The binder covers a patch of the target where a glycine-rich loop runs into a helix. Leucine and methionine side chains make the middle of the patch hydrophobic, while charged residues and a second loop line its edge. The target is a PTS EIIB type-2 domain-containing protein from Bacillota.

Target sequence: MKKIQTVCGFGCGSSLLLRMKIQDVLKEQGLEADVFCGDVGTANATPCDAIFTSAELADRIKERASVPVIVINSFVDKKEITDKVLQYFQEEGM

Starting design, a 66-residue minibinder: SYDGILARMDEFLAEAERLRRQGPSRAERRRFAQRMIDDIERNFDLSDEQRDMVREFARYIERDLQ

The two are predicted to dock like this:
């Protein structure tokens, strides 16, 4: 089962909301993953299969990331979130 | 629907950001978090799981307002 970490720059509330939105997309698409909130300070040290993050944090996270980093430009854009979740699972051979 | 709940949470995040810039007191932060819970619970028919998630979200927002 994939472990997906969400990381946002403005506090735990936005990361939690992104997690909830990704979980909703997974349910709609019949996909399974363990989605959890991370902290930008420890994100690259925390075991996971992928990091979903904001554009603001993308460069910082990508600098040391050892896993795919998916950038969500608009957390209110369900189409963007859906498309990028599906793209990730297609690239991972799900 | 869950989409409606998530959209309302987005609106509260935006309000929280504006409130944070005003330097809210501890009491003001608690009242904001409770207003969010009350609003969502009044306007949506929540499952027990959804209610728990809304309350977790409200606690995180209250922390973000510091």
């Amino acid at each position: 089962m994939k472990k997906i970490q969400t990381v946002c720059g403005f506090g735990c509330g936005s990361s939690l909301l992104l997690r909830m939105k990704i979980q909703d997309v997974l349910k709609e698409q019949g996909l399974e993953a363990d989605v959890f909130c991370g902290d930008v300070g420890t994100a690259n040290a925390t075991p996971c299969d992928a990091i979903f993050t904001s554009a603001e944090l993308a460069d910082r996270i990508k600098e040391r990331a050892s896993v795919p980093v998916i950038v969500i430009n608009s957390f209110v854009d369900k189409k963007e979130i859906t498309d990028k979740v599906l793209q990730y699972f297609q690239e991972e051979g799900m | 629907s869950y989409d409606g709940i998530l959209a309302r949470m987005d609106e509260f995040l935006a309000e929280a950001e504006r409130l944070r810039r005003q330097g809210p007191s501890r009491a003001e932060r608690r009242r904001f978090a409770q207003r969010m819970i009350d609003d969502i619970e009044r306007n949506f028919d929540l499952s027990d799981e959804q209610r728990d998630m809304v309350r977790e979200f409200a606690r995180y927002i209250e922390r973000d307002l510091q």

Binder helix 1 lies across target S14, L17, M20, K21 and D24 and reaches V76 and K78. Binder helix 3 covers target L16, R19 and M20 and the stretch from G11 to G13. Every structure and outcome here is computed, and none is measured. Each mutant is made from and compared with the reference, the best design so far, which at first is the starting design.

The first mutant is Y2->L + D3->N. Binder Y2 rests against target D24, while binder D3 forms a salt bridge with target K78 near the acidic D24 and E28. Here the pair lowers predicted binding. The mutant has no reliable placement on the target. Losing the salt bridge may outweigh any relief of charge repulsion, but the two edits cannot be judged separately.

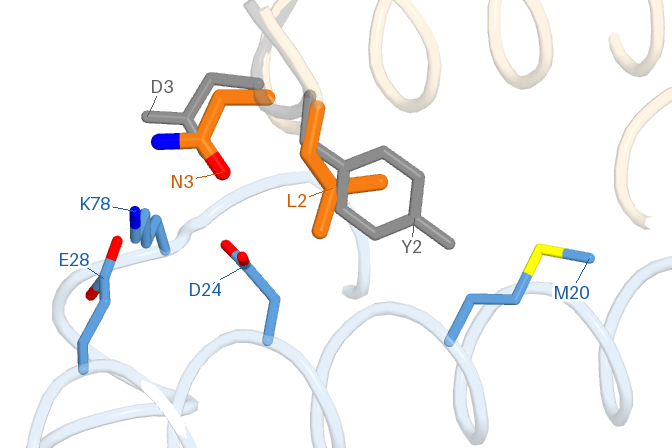
Y2->L + D3->N overlaid on the reference pose, with old side chains gray, new ones orange, and target M20, D24, E28 and K78 blue. Here and below, any dashes link polar atoms that lie close in one sampled model; a bond that most other predictions lack is treated as absent in the text.

M53->Y + F57->W changes two hydrophobic residues: binder M53 touches target M20, and binder F57 sits on target G13, L16 and L17. When these edits are applied, contact with the target is predicted to weaken. No dependable bound arrangement emerges. The larger rings may crowd the middle of the interface.

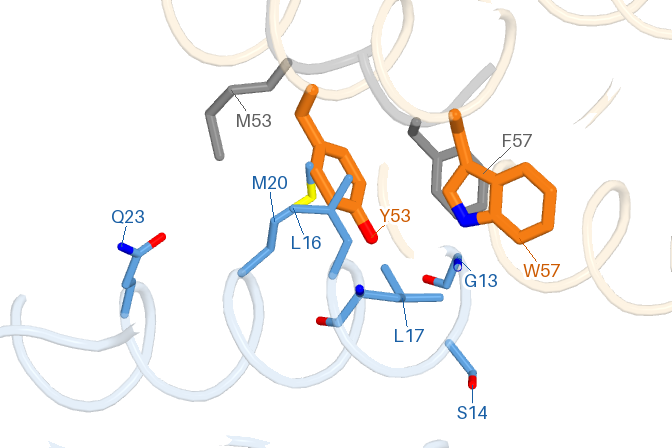
M53->Y + F57->W overlaid on the reference pose near target G13, L16, L17 and M20.

E56->I replaces a glutamate that leans on target L16 and pairs with target R19. This edit in the binder is expected to lower affinity for the target. The new contacts are uncertain. Isoleucine gives up the charge pair, and its branch next to the backbone may suit this helical site poorly.

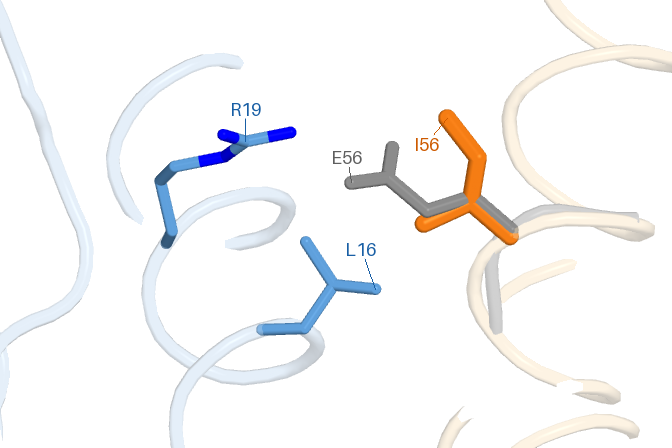
E56->I overlaid on the reference pose beside target L16 and R19.

Consider D64->Y, where the aspartate touches target G11 and hydrogen-bonds to the backbone of target C12 and G13. Relative to the reference, predicted affinity is lowered. The mutant's position is unresolved. A small carboxylate suits the exposed backbone amides at the start of a helix, and tyrosine probably cannot take over that role.

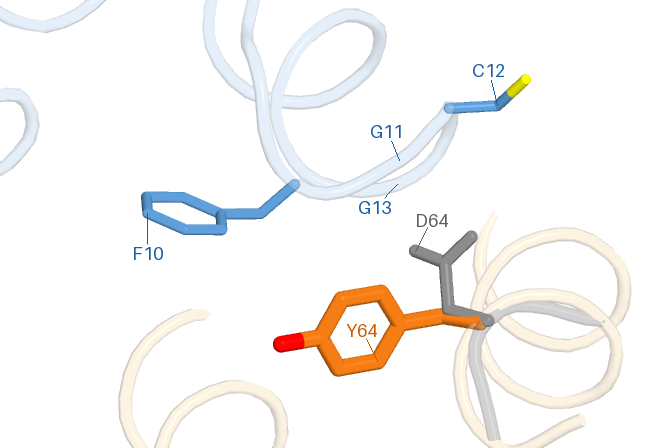
D64->Y overlaid on the reference pose at target F10, G11, C12 and G13.

D10->P alters a helix 1 residue that forms a salt bridge with target K21 and touches target V76. Here the edit reduces modelled binding. There is no trustworthy pose to inspect, but proline removes the charge and probably distorts the helix.

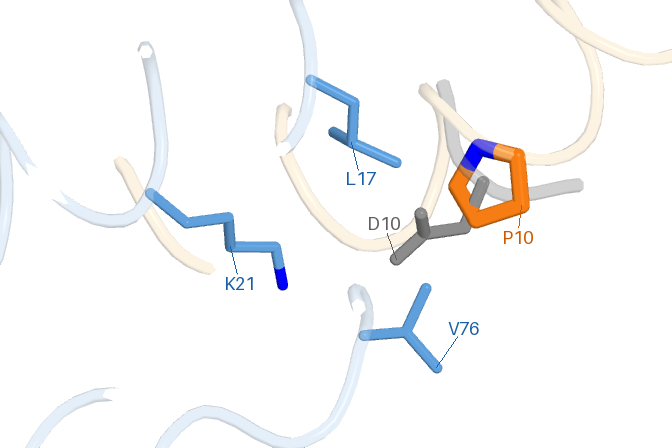
D10->P with target L17, K21 and V76.

F57->V exchanges the ring lying over target G13, L16 and L17 for a short, branched side chain. With this edit, the predicted hold on the target weakens. Its new contacts cannot be assigned with confidence. Valine is probably too short to cover the surface that phenylalanine spans.

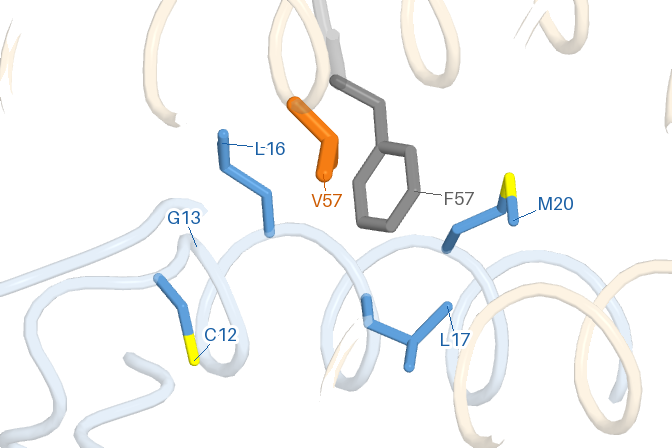
F57->V with target G13, L16 and L17.

D3->M + D64->Q replaces two aspartates, the first paired with target K78 and the second bonded to the backbone of target C12 and G13. Together the edits are expected to lower affinity. The mutant finds no well-defined position. Either charge could matter, although the result agrees with the earlier loss from changing D64 alone.

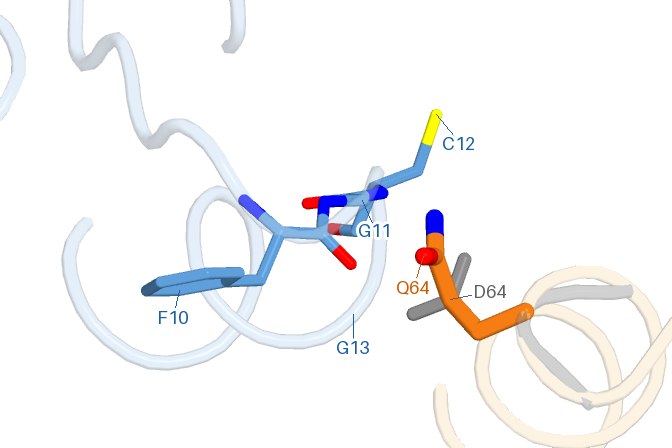
D64->Q overlaid on the reference pose at target G11, C12 and G13.

Consider Y2->N, at the tyrosine that rests against target D24. Relative to the reference, predicted affinity is greatly raised, and this mutant becomes the reference. Binder N2 still touches target D24 and now hydrogen-bonds to it. Elsewhere, binder E49 gains a salt bridge with target K27, and binder E56 reaches target M20. The short amide seems to place a donor where the carboxylate can use it, perhaps also letting helix 3 settle more closely.

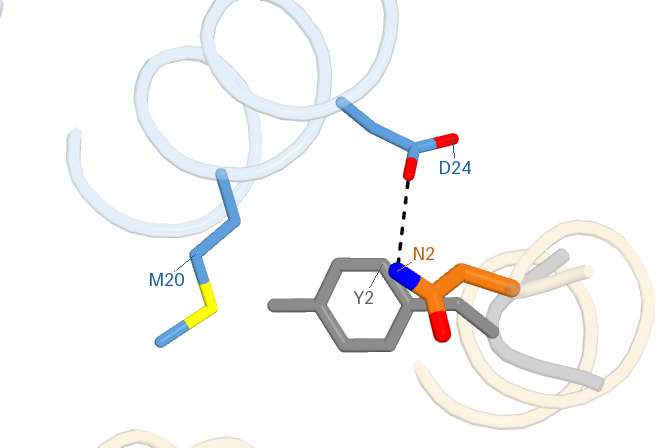
Y2->N with target M20 and D24.

With N2 carried forward, E56->I now replaces a glutamate that touches target L16 and M20 and pairs with target R19. Here the edit sharply lowers predicted binding. Once more the placement is unreliable. Isoleucine loses in both backgrounds, which suggests a local mismatch.

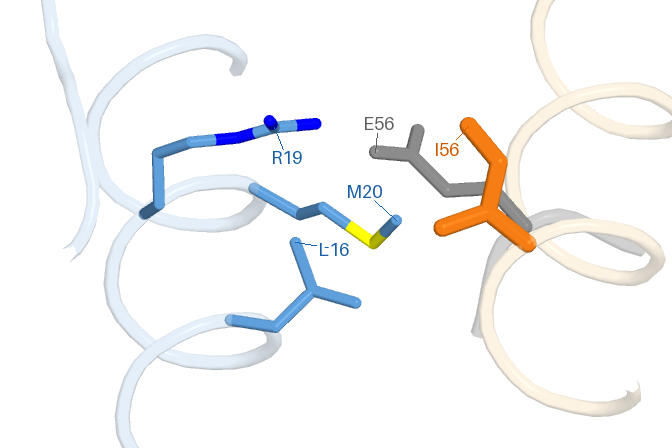
E56->I overlaid on the reference pose beside target L16, R19 and M20.

N2->L + L65->V changes the asparagine bonded to target D24 and a leucine that only grazes target C12. When both are applied, modelled binding weakens greatly. Binder L2 still touches target D24 but makes no hydrogen bond, V65 remains marginal, and binder D3 gains contact with target K78. The missing hydrogen bond is the likelier cause, though an effect of V65 cannot be excluded.

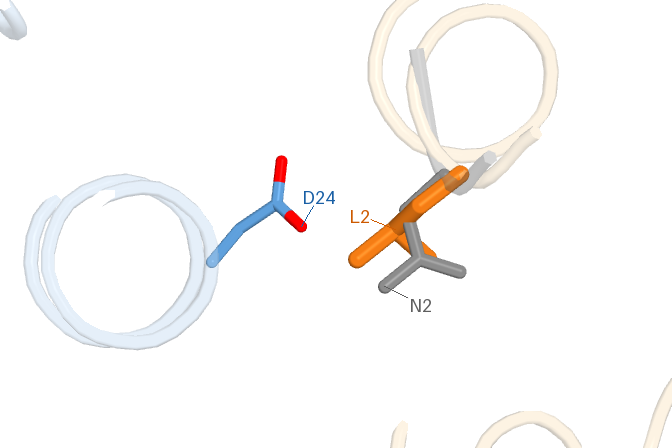
N2->L beside target D24.

In E17->Q + F57->M, the original glutamate touches target C12, and the ring lies on target G13 and L17. These edits in the binder are expected to cut affinity substantially. No clear bound pose results. Flexible methionine may be a poor substitute for a flat ring, but the change at binder position 17 could contribute too.

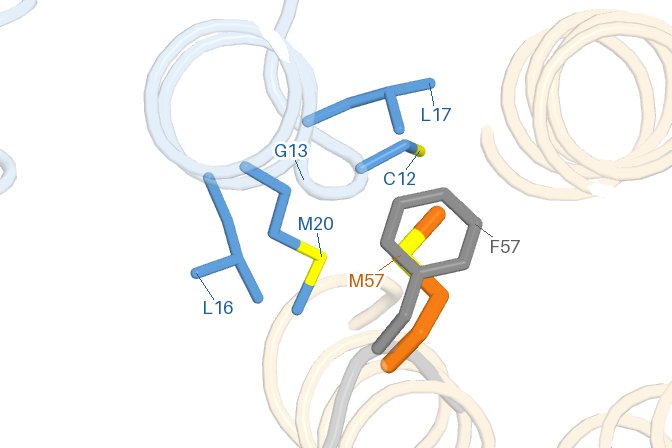
F57->M overlaid on the reference pose near target G13, L16 and L17.

Consider E49->F + F57->W, which replaces the partner of target K27 and the ring on target G13 and L17. Computed affinity falls far below that of the reference. The new contacts remain undetermined. Both mutants containing W57 lose, which hints at limited room, but neither tests tryptophan alone.

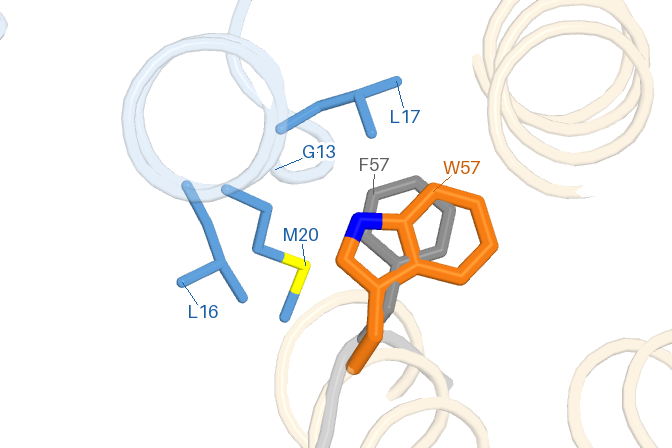
F57->W overlaid on the reference pose near target G13, L16, L17 and M20.

D10->A + E17->Q neutralizes two binder acids, the first contacting target K21 and V76 and the second touching target C12. Here the pair lowers predicted binding. Binder A10 only brushes target L17 and V76, and binder Q17 only skims target F10 and S14. Loss of the salt bridge to target K21 is a plausible cause, although contact loosens at both positions.

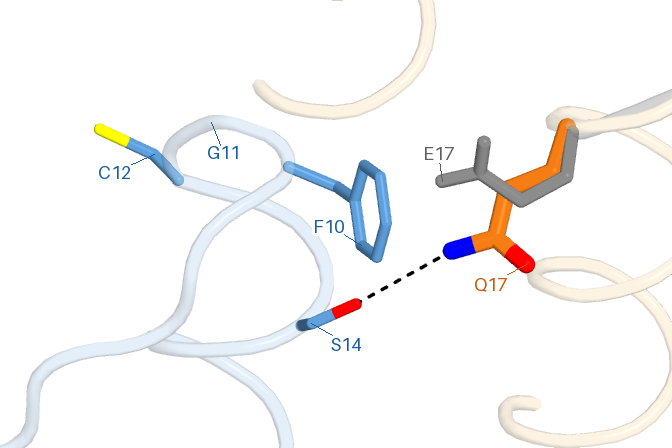
E17->Q with target F10, G11, C12 and S14.

L6->F + Q50->N changes a leucine lying against target K21 and D24 and a glutamine with no consistent target contact. When these edits are applied, the interaction is predicted to weaken markedly. The mutant cannot be placed reliably, and the original contacts do not explain the loss.

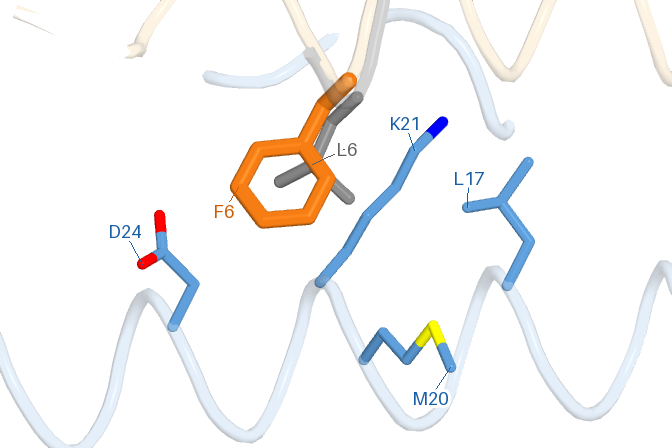
L6->F overlaid on the reference pose near target L17, M20, K21 and D24.

L6->F + E56->L changes the same leucine, along with the glutamate that contacts target L16, R19 and M20. This combination is expected to raise affinity for the target, and it becomes the reference. Binder F6 spans target L17 and M20 as well as K21 and D24, while binder L56 rests on target L16. The salt bridges to target R19 and K27 disappear, and binder D3 gains contact with target K78. Broader hydrophobic coverage probably compensates, and leucine suits a helix better than isoleucine does. Neither edit earns the credit alone, especially as F6 loses when paired with N50.

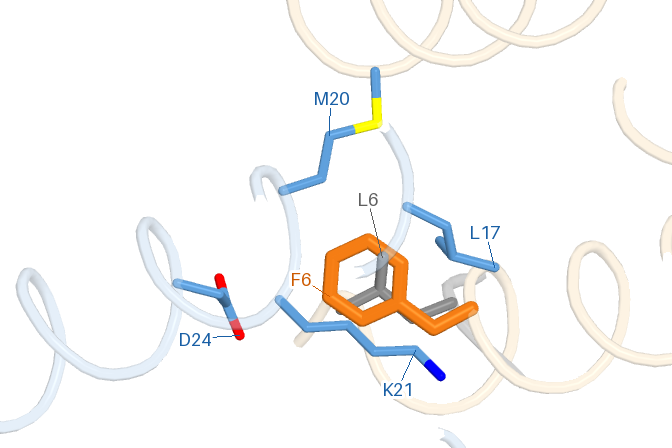
L6->F with target L17, M20, K21 and D24.

Consider D10->E, which lengthens the acid that pairs with target K21 and touches target V76. Relative to the reference, predicted affinity is much lower. Binder E10 keeps both interactions, so the contacts do not account for the drop. The longer side chain may have to adopt a strained conformation to make them.

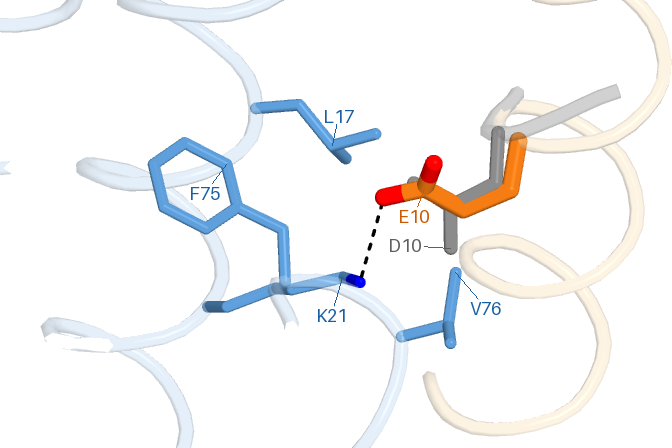
D10->E with target L17, K21, F75 and V76.

The best design of the series carries Y2->N + L6->F + E56->L. It is predicted to bind far better than the starting design, with a confidently modelled interface.

Final sequence: SNDGIFARMDEFLAEAERLRRQGPSRAERRRFAQRMIDDIERNFDLSDEQRDMVRLFARYIERDLQ

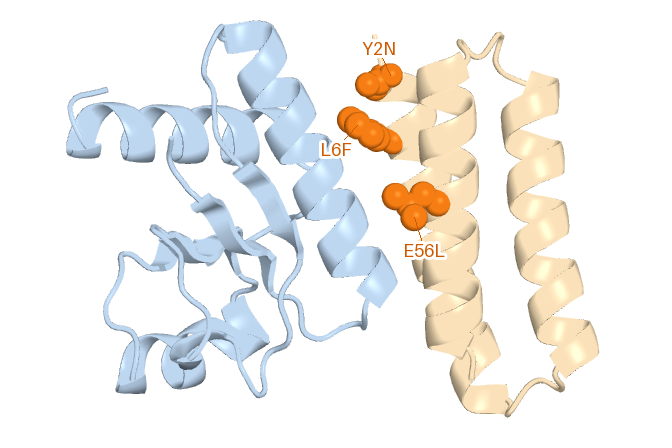
The final complex, with the target pale blue, the binder pale orange, and the side chains from Y2->N + L6->F + E56->L as orange spheres.

The predictions favor a hydrophobic center with short polar side chains around it. Binder F6, L56 and F57, together with M9, M53 and Y60, cover target L16, L17 and M20. Phenylalanine is the preferred residue at binder position 57, F6 and L56 are supported only as a pair, and M9 and Y60 are untested. At the rim, the favored binder has N2 to hydrogen-bond with target D24, D10 to pair with target K21, and D64 to meet the backbone of target C12 and G13. It also keeps binder D3 beside target K78, but does without salt bridges to target R19 and K27.

On the binder, the predictions argue against isoleucine at 56, valine at 57, tyrosine at 64, and proline or even glutamate at 10. Leucine at 2, alanine at 10, and tryptophan or methionine at 57 also look unfavorable, though that evidence comes only from paired edits.